# Changing a nanobody against a Chitinophagales DUF4907 protein

The target is a DUF4907 domain-containing protein from Chitinophagales, possibly just one domain of it: MKKNLLLITILLLVTAIKISGQNVQGSSQVNTQSKLTYKIINSPYNTYGYDVYADGKLLIHQTSIPAMQGNKGFAAKTNAARVAELVIEKLHKGIMPPTITKEELQKLKVIP

The starting nanobody is: QVQLVESGGGLVQTGGSLRLSCAASGRTSSIKTMGWFRQAPGKEREFVSSINLDNGLSFYANSVKGRFTISRDNAKNTVYLQMNSLKAEDTAVYYCAALTAYGFPGQNPNAKEYWGQGTQVTVSS

The nanobody's CDR2 lies against target Ser27 to Val30 and the strand around Leu58. CDR3 meets Ile60 to Gln62 and the loops around Ala67 and Pro97. Numbering is sequential along each chain, with no antibody scheme applied. Every structure and every effect on binding here comes from computation, not from experiment.

## Step 1: Gly56 to proline, Leu57 to lysine

The nanobody gets proline in place of Gly56, which grazes target Ser27 and Ser28, and lysine in place of Leu57, which rests on Val30, Ala54, Lys57 and Leu59. The result is a poorer predicted binder than the start.

Pro56 bonds to the target's Ser28 backbone, and the lysine forms a salt bridge with Asp55 but leaves Ala54. Charge may be a poor substitute for leucine's hydrophobic fit, though proline could share the blame.

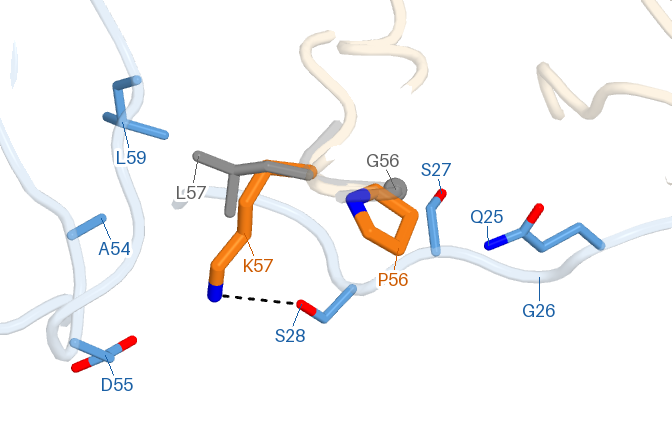
Lys57 and Pro56 near target Ser28 and Asp55, with old side chains gray, new ones orange and target residues blue. These views use one predicted model apiece and draw its polar contacts as dashes; only those that persist from model to model count as bonds in the text.

## Step 2: Asn55 to valine, Tyr102 to serine

Valine goes in place of Asn55, which hydrogen-bonds to the target's Leu58 backbone, and serine in place of Tyr102, which lies against Leu58 and His61. The pair is predicted to be neutral, so the start remains the current lead.

Val55 loses that bond, while Ser102 keeps the backbone pairing with target His61. The main chain at 102 may matter more than the ring.

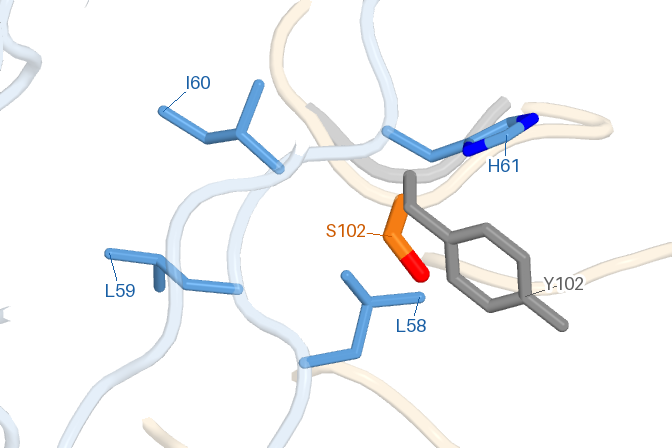
Serine in place of Tyr102, beside target Leu58, Ile60 and His61.

## Step 3: Ser58 to threonine, Asn108 to aspartate

This step puts threonine in place of Ser58, which bonds to target Ser27, Ser28 and Val30, and aspartate in place of Asn108, which skims His61, Gln62 and Ser64. The modelled interaction gets stronger, and both changes enter the current lead.

Thr58 gives up Ser27 but keeps the backbone pairing, and binder Asn110 gains a bond to target Ser64. Asp108 remains peripheral. Threonine's preference for extended backbones may help, but neither change is tested alone.

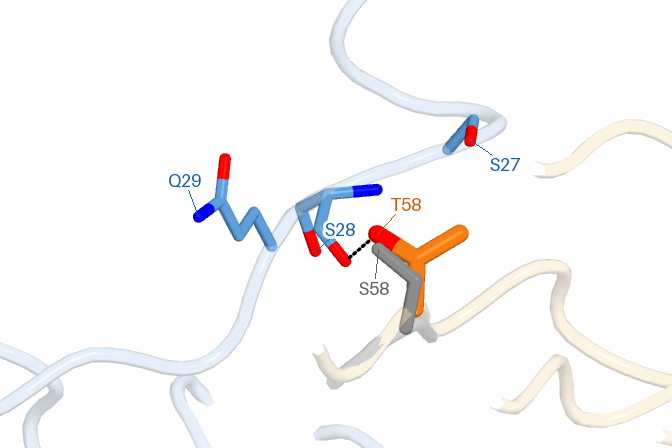
Threonine in place of Ser58, beside target Ser27, Ser28 and Gln29.

## Step 4: Gly106 to tyrosine

With tyrosine in place of Gly106, which only brushes target Ala67, the nanobody is a much poorer predicted binder.

The ring makes little contact, and binder Pro109 and Asn110 lose their links to target Met68 and Ser64, respectively. The loop probably needs glycine's small size or flexibility.

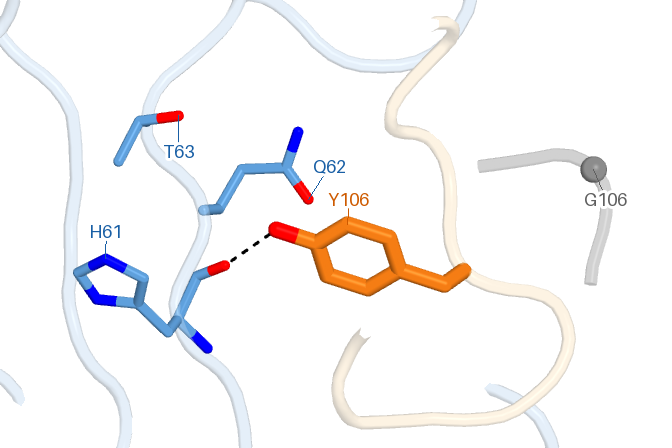
Tyrosine in place of Gly106 near target His61 to Thr63, with the old binder laid onto the new pose.

## Step 5: Asn52 to glycine, Phe59 to aspartate

Here glycine stands in place of Asn52, which bonds to the target's Leu58 backbone, and aspartate in place of Phe59, which nestles among Val30, Leu91 and Met96 to Pro98. This is predicted to diminish binding severely.

No reliable pose emerges. Burying a charge in that hydrophobic patch is the likeliest cause, although glycine may also loosen CDR2.

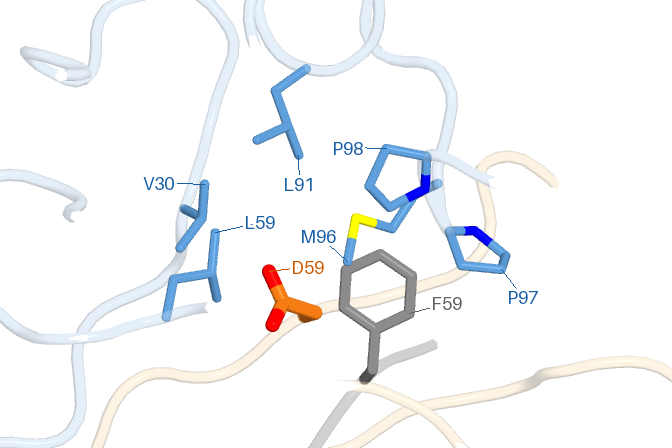
Aspartate in place of Phe59, with target Val30, Leu59, Leu91 and Met96 to Pro98.

## Step 6: Asn55 to phenylalanine, Gly56 to serine

The changes are phenylalanine in place of Asn55, which hydrogen-bonds to target Lys57 and Leu58, and serine in place of Gly56, which lightly touches Ser28. The modelled interaction gets weaker.

Phe55 leans on the same target residues without the bonds, and Ser56 pairs with the Ser28 backbone. Valine at 55 also gives up a bond in the neutral step 2, so ring bulk or losing Gly56 seems a better explanation.

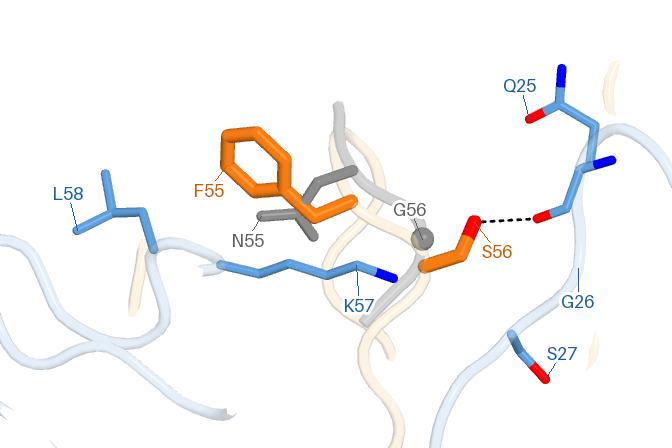
Phe55 and Ser56 near target Ser27, Lys57 and Leu58.

## Step 7: Leu99 to alanine, Gln107 to phenylalanine

Alanine comes in place of Leu99, which has no lasting target contact, and phenylalanine in place of Gln107, which rests on target Thr99 and bonds to Gln62, Ala67 and Ile100. The combination is predicted to be strongly deleterious.

The complex cannot be modelled with confidence. A ring cannot replace glutamine's amide bond to the Ile100 backbone, and trimming Leu99 may remove support beneath CDR3.

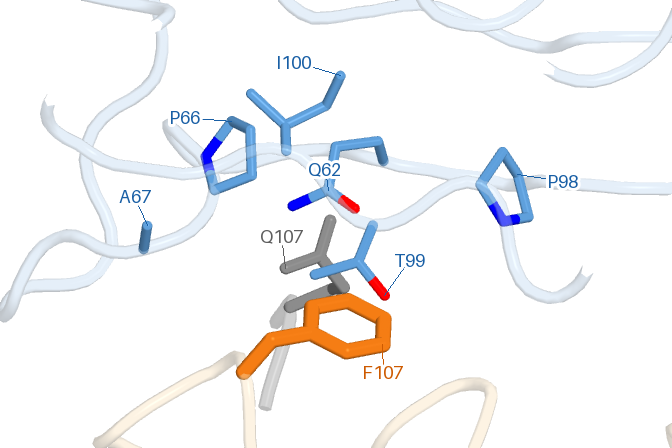
Phenylalanine in place of Gln107, with target Gln62, Ala67, Thr99 and Ile100.

## Step 8: Gly103 to phenylalanine

Putting phenylalanine in place of Gly103, which just reaches target Leu59 and Ile60, is predicted to diminish binding sharply.

The ring finds target Ile60 and Pro98, but binder Tyr102 loses its backbone pairing with His61, and Phe59 leaves Leu91 and Pro98. The bulk apparently pushes its neighbors out of position.

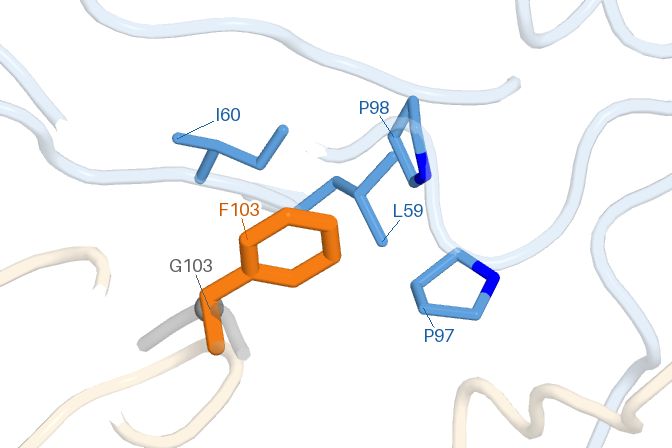
Phenylalanine in place of Gly103, beside target Leu59, Ile60, Pro97 and Pro98.

## Step 9: Thr58 to leucine, Phe104 to asparagine

This variant has leucine in place of Thr58, which bonds to the backbone of target Ser28 and Val30, and asparagine in place of Phe104, which covers Ile60, Pro97 and Pro98. It is a far poorer predicted binder.

Leucine keeps the backbone pairing but lacks the hydroxyl that bonds to Ser28. Asn104 bonds to target Thr99 while leaving Ile60 and Pro98, and binder Tyr102 unpairs from His61. Each side chain seems mismatched to its surroundings.

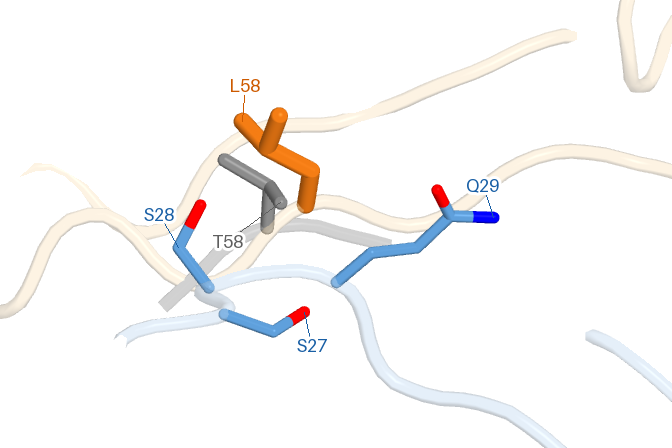
Leucine in place of Thr58, beside target Ser27, Ser28 and Gln29.

## Step 10: Pro105 to phenylalanine, Pro109 to glycine

CDR3 receives phenylalanine in place of Pro105, which has no stable target contact, and glycine in place of Pro109, which sits against target Ser64, Met68 and Gln69. Together they are predicted to boost binding, and both join the current lead.

Phe105 still makes no steady contact. Binder Gly109 and Asp108 now bond to target Ser64, and Asn110 switches to Thr63. Removing the prolines may let the loop settle against this polar stretch.

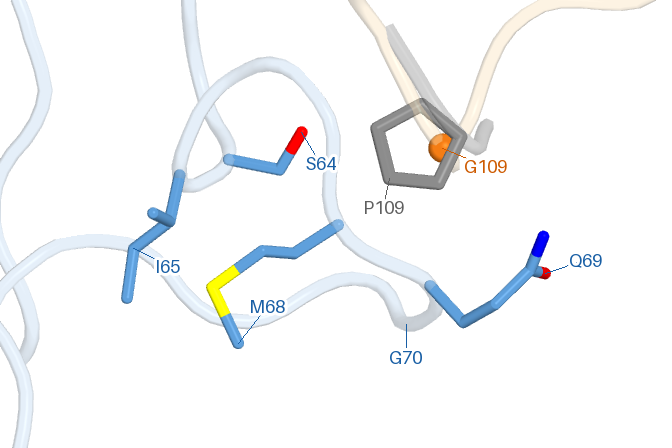
Glycine in place of Pro109, near target Ser64, Met68 and Gln69.

## Step 11: Asn52 to valine

The sole change is valine in place of Asn52, which hydrogen-bonds to the target's Leu58 backbone. It is predicted to be beneficial and is kept in the current lead.

Valine hardly touches the target. However, binder Leu57 gains contact with Ala54, and Thr58 and Arg72 bond to the backbones of Gln29 and Gly26, respectively. The benefit is probably indirect, through a better-seated CDR2.

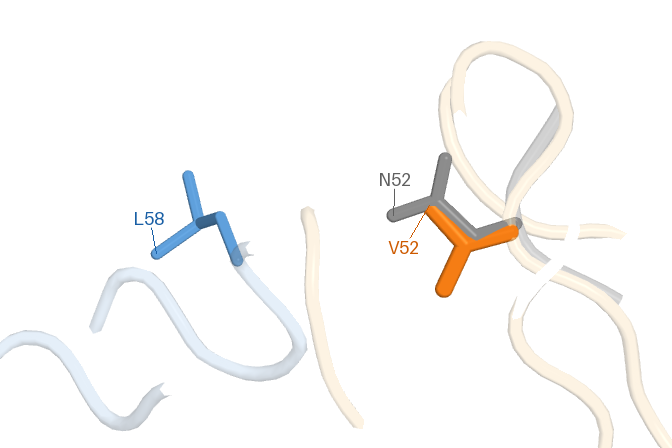
Valine in place of Asn52, beside target Leu58.

## Step 12: Tyr102 to arginine, Gly106 to serine

Arginine goes in place of Tyr102, which contacts target Leu58, Ile60 and His61, and serine in place of Gly106, which grazes Ala67. The modelled interaction gets weaker.

Both keep their predecessors' contacts, yet binder Gly103 loses its backbone pairing with target Leu59. The contacts cannot single out a cause, though step 4 casts suspicion on losing Gly106.

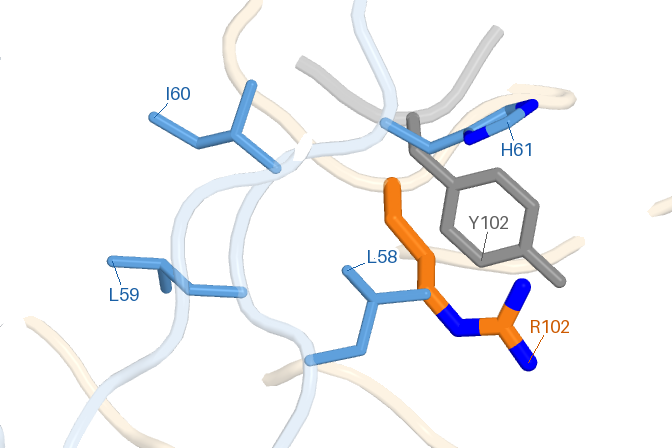
Arginine in place of Tyr102, beside target Leu58, Ile60 and His61.

## Step 13: Leu57 to asparagine, Gly106 to methionine

The nanobody takes asparagine in place of Leu57, which lies on target Val30, Ala54, Lys57 and Leu59, and methionine in place of Gly106, next to Ala67. These changes are predicted to be highly deleterious.

The pose shifts, with Asn57 retaining only target Lys57 and Met106 meeting His61. Losing a hydrophobic anchor and crowding the loop could both contribute.

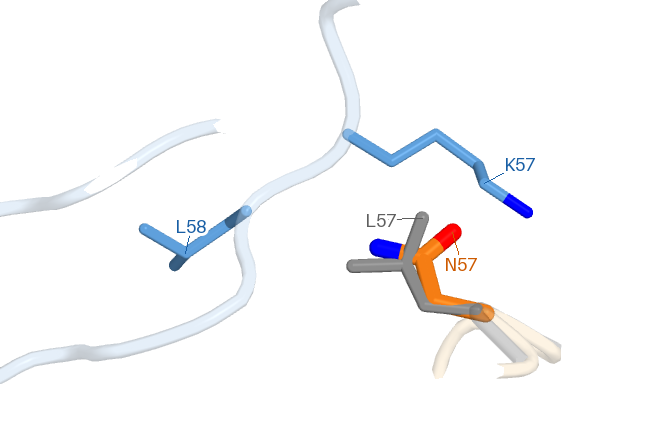
Asparagine in place of Leu57 near target Lys57 and Leu58, with the old binder laid onto the new pose.

## Step 14: Leu57 to isoleucine, Asp108 to proline

This step has isoleucine in place of Leu57, again in the patch around target Val30 and Ala54, and proline in place of Asp108, which bonds to Ser64. The modelled interaction gets much weaker.

Ile57 misses Val30 and Ala54, suggesting that shape matters as well as hydrophobicity. Pro108 loses Ser64 and may distort the loop, since binder Gln107 unpairs from target Ala67.

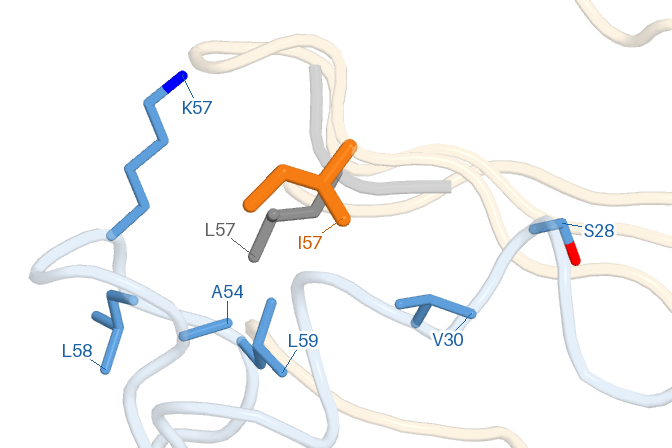
Isoleucine in place of Leu57, with target Val30, Ala54, Lys57 and Leu59.

## Step 15: Phe104 to asparagine, Asn110 to serine

Asparagine stands in place of Phe104, now spanning target Leu59, Ile60 and Met96 to Pro98, and serine in place of Asn110, which touches Asn71. The variant is a poorer predicted binder.

Ser110 keeps its contact, whereas Asn104 holds only target Pro97 and a new bond to Thr99. As in step 9, that bond seems insufficient payment for the lost hydrophobic cover.

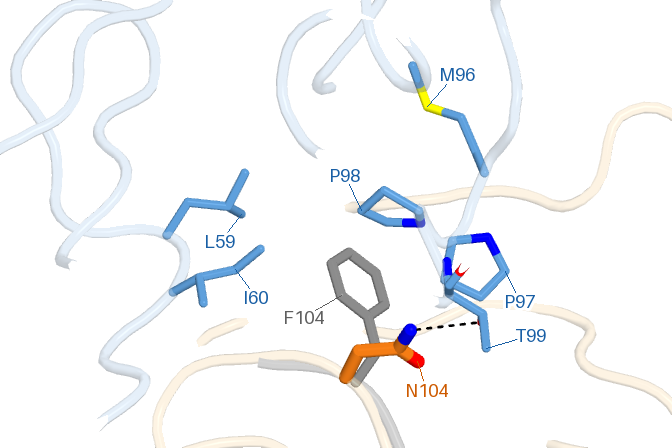
Asparagine in place of Phe104, with target Ile60, Pro97, Pro98 and Thr99.

## Step 16: Val52 to asparagine, Asp108 to proline

The changes are asparagine in place of Val52, which skims target Leu58, and proline in place of Asp108, the partner of Ser64. They are predicted to diminish binding greatly.

Asn52 does not recover its original bond, and the Ala54 and Gly26 contacts from step 11 disappear. Pro108 again loses Ser64, so both changes probably cost something.

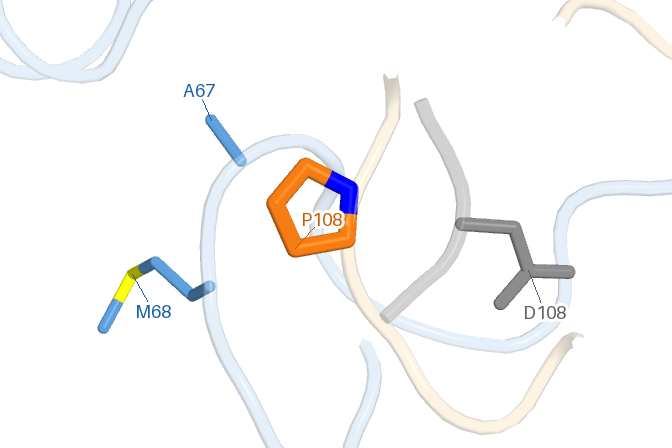
Proline in place of Asp108 near target Ala67 and Met68, with the old binder laid onto the new pose.

## The resulting design

The best design is the one from step 11, carrying Val52, Thr58, Phe105, Asp108 and Gly109: QVQLVESGGGLVQTGGSLRLSCAASGRTSSIKTMGWFRQAPGKEREFVSSIVLDNGLTFYANSVKGRFTISRDNAKNTVYLQMNSLKAEDTAVYYCAALTAYGFFGQDGNAKEYWGQGTQVTVSS

It is a far better predicted binder than the start, with a confidently modelled interface.

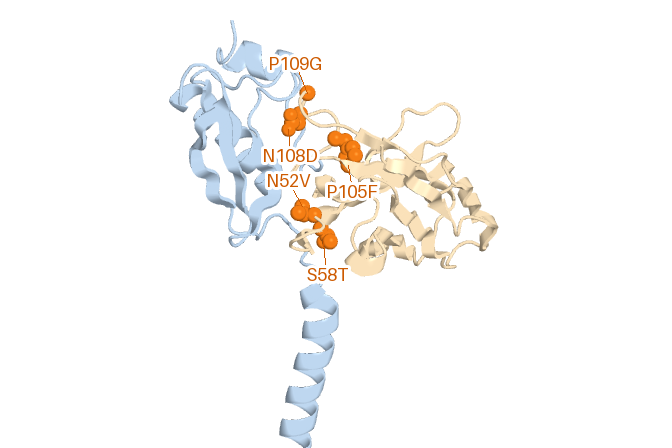
The final complex, with the target pale blue, the binder pale orange and changed side chains as orange spheres.

## What this target wants

The predictions favor hydrophobic anchors held in place by backbone pairing. Binder Leu57 and Phe59 cover the patch around target Val30 and Leu59, while Phe104 covers Ile60 and Met96 to Pro98. Binder residues 58, 102 and 103 pair with the target backbone, and a small hydroxyl side chain suits 58.

The models also favor valine at 52, glutamine at 107 reaching target Ile100, and a flexible, polar stretch such as Asp108 and Gly109 beside Ser64. They argue against bulk at 103 or 106, polar replacements for the anchors, and proline at 108. The clearest evidence comes from the single changes at 52, 103 and 106, while the other preferences are inferred from pairs.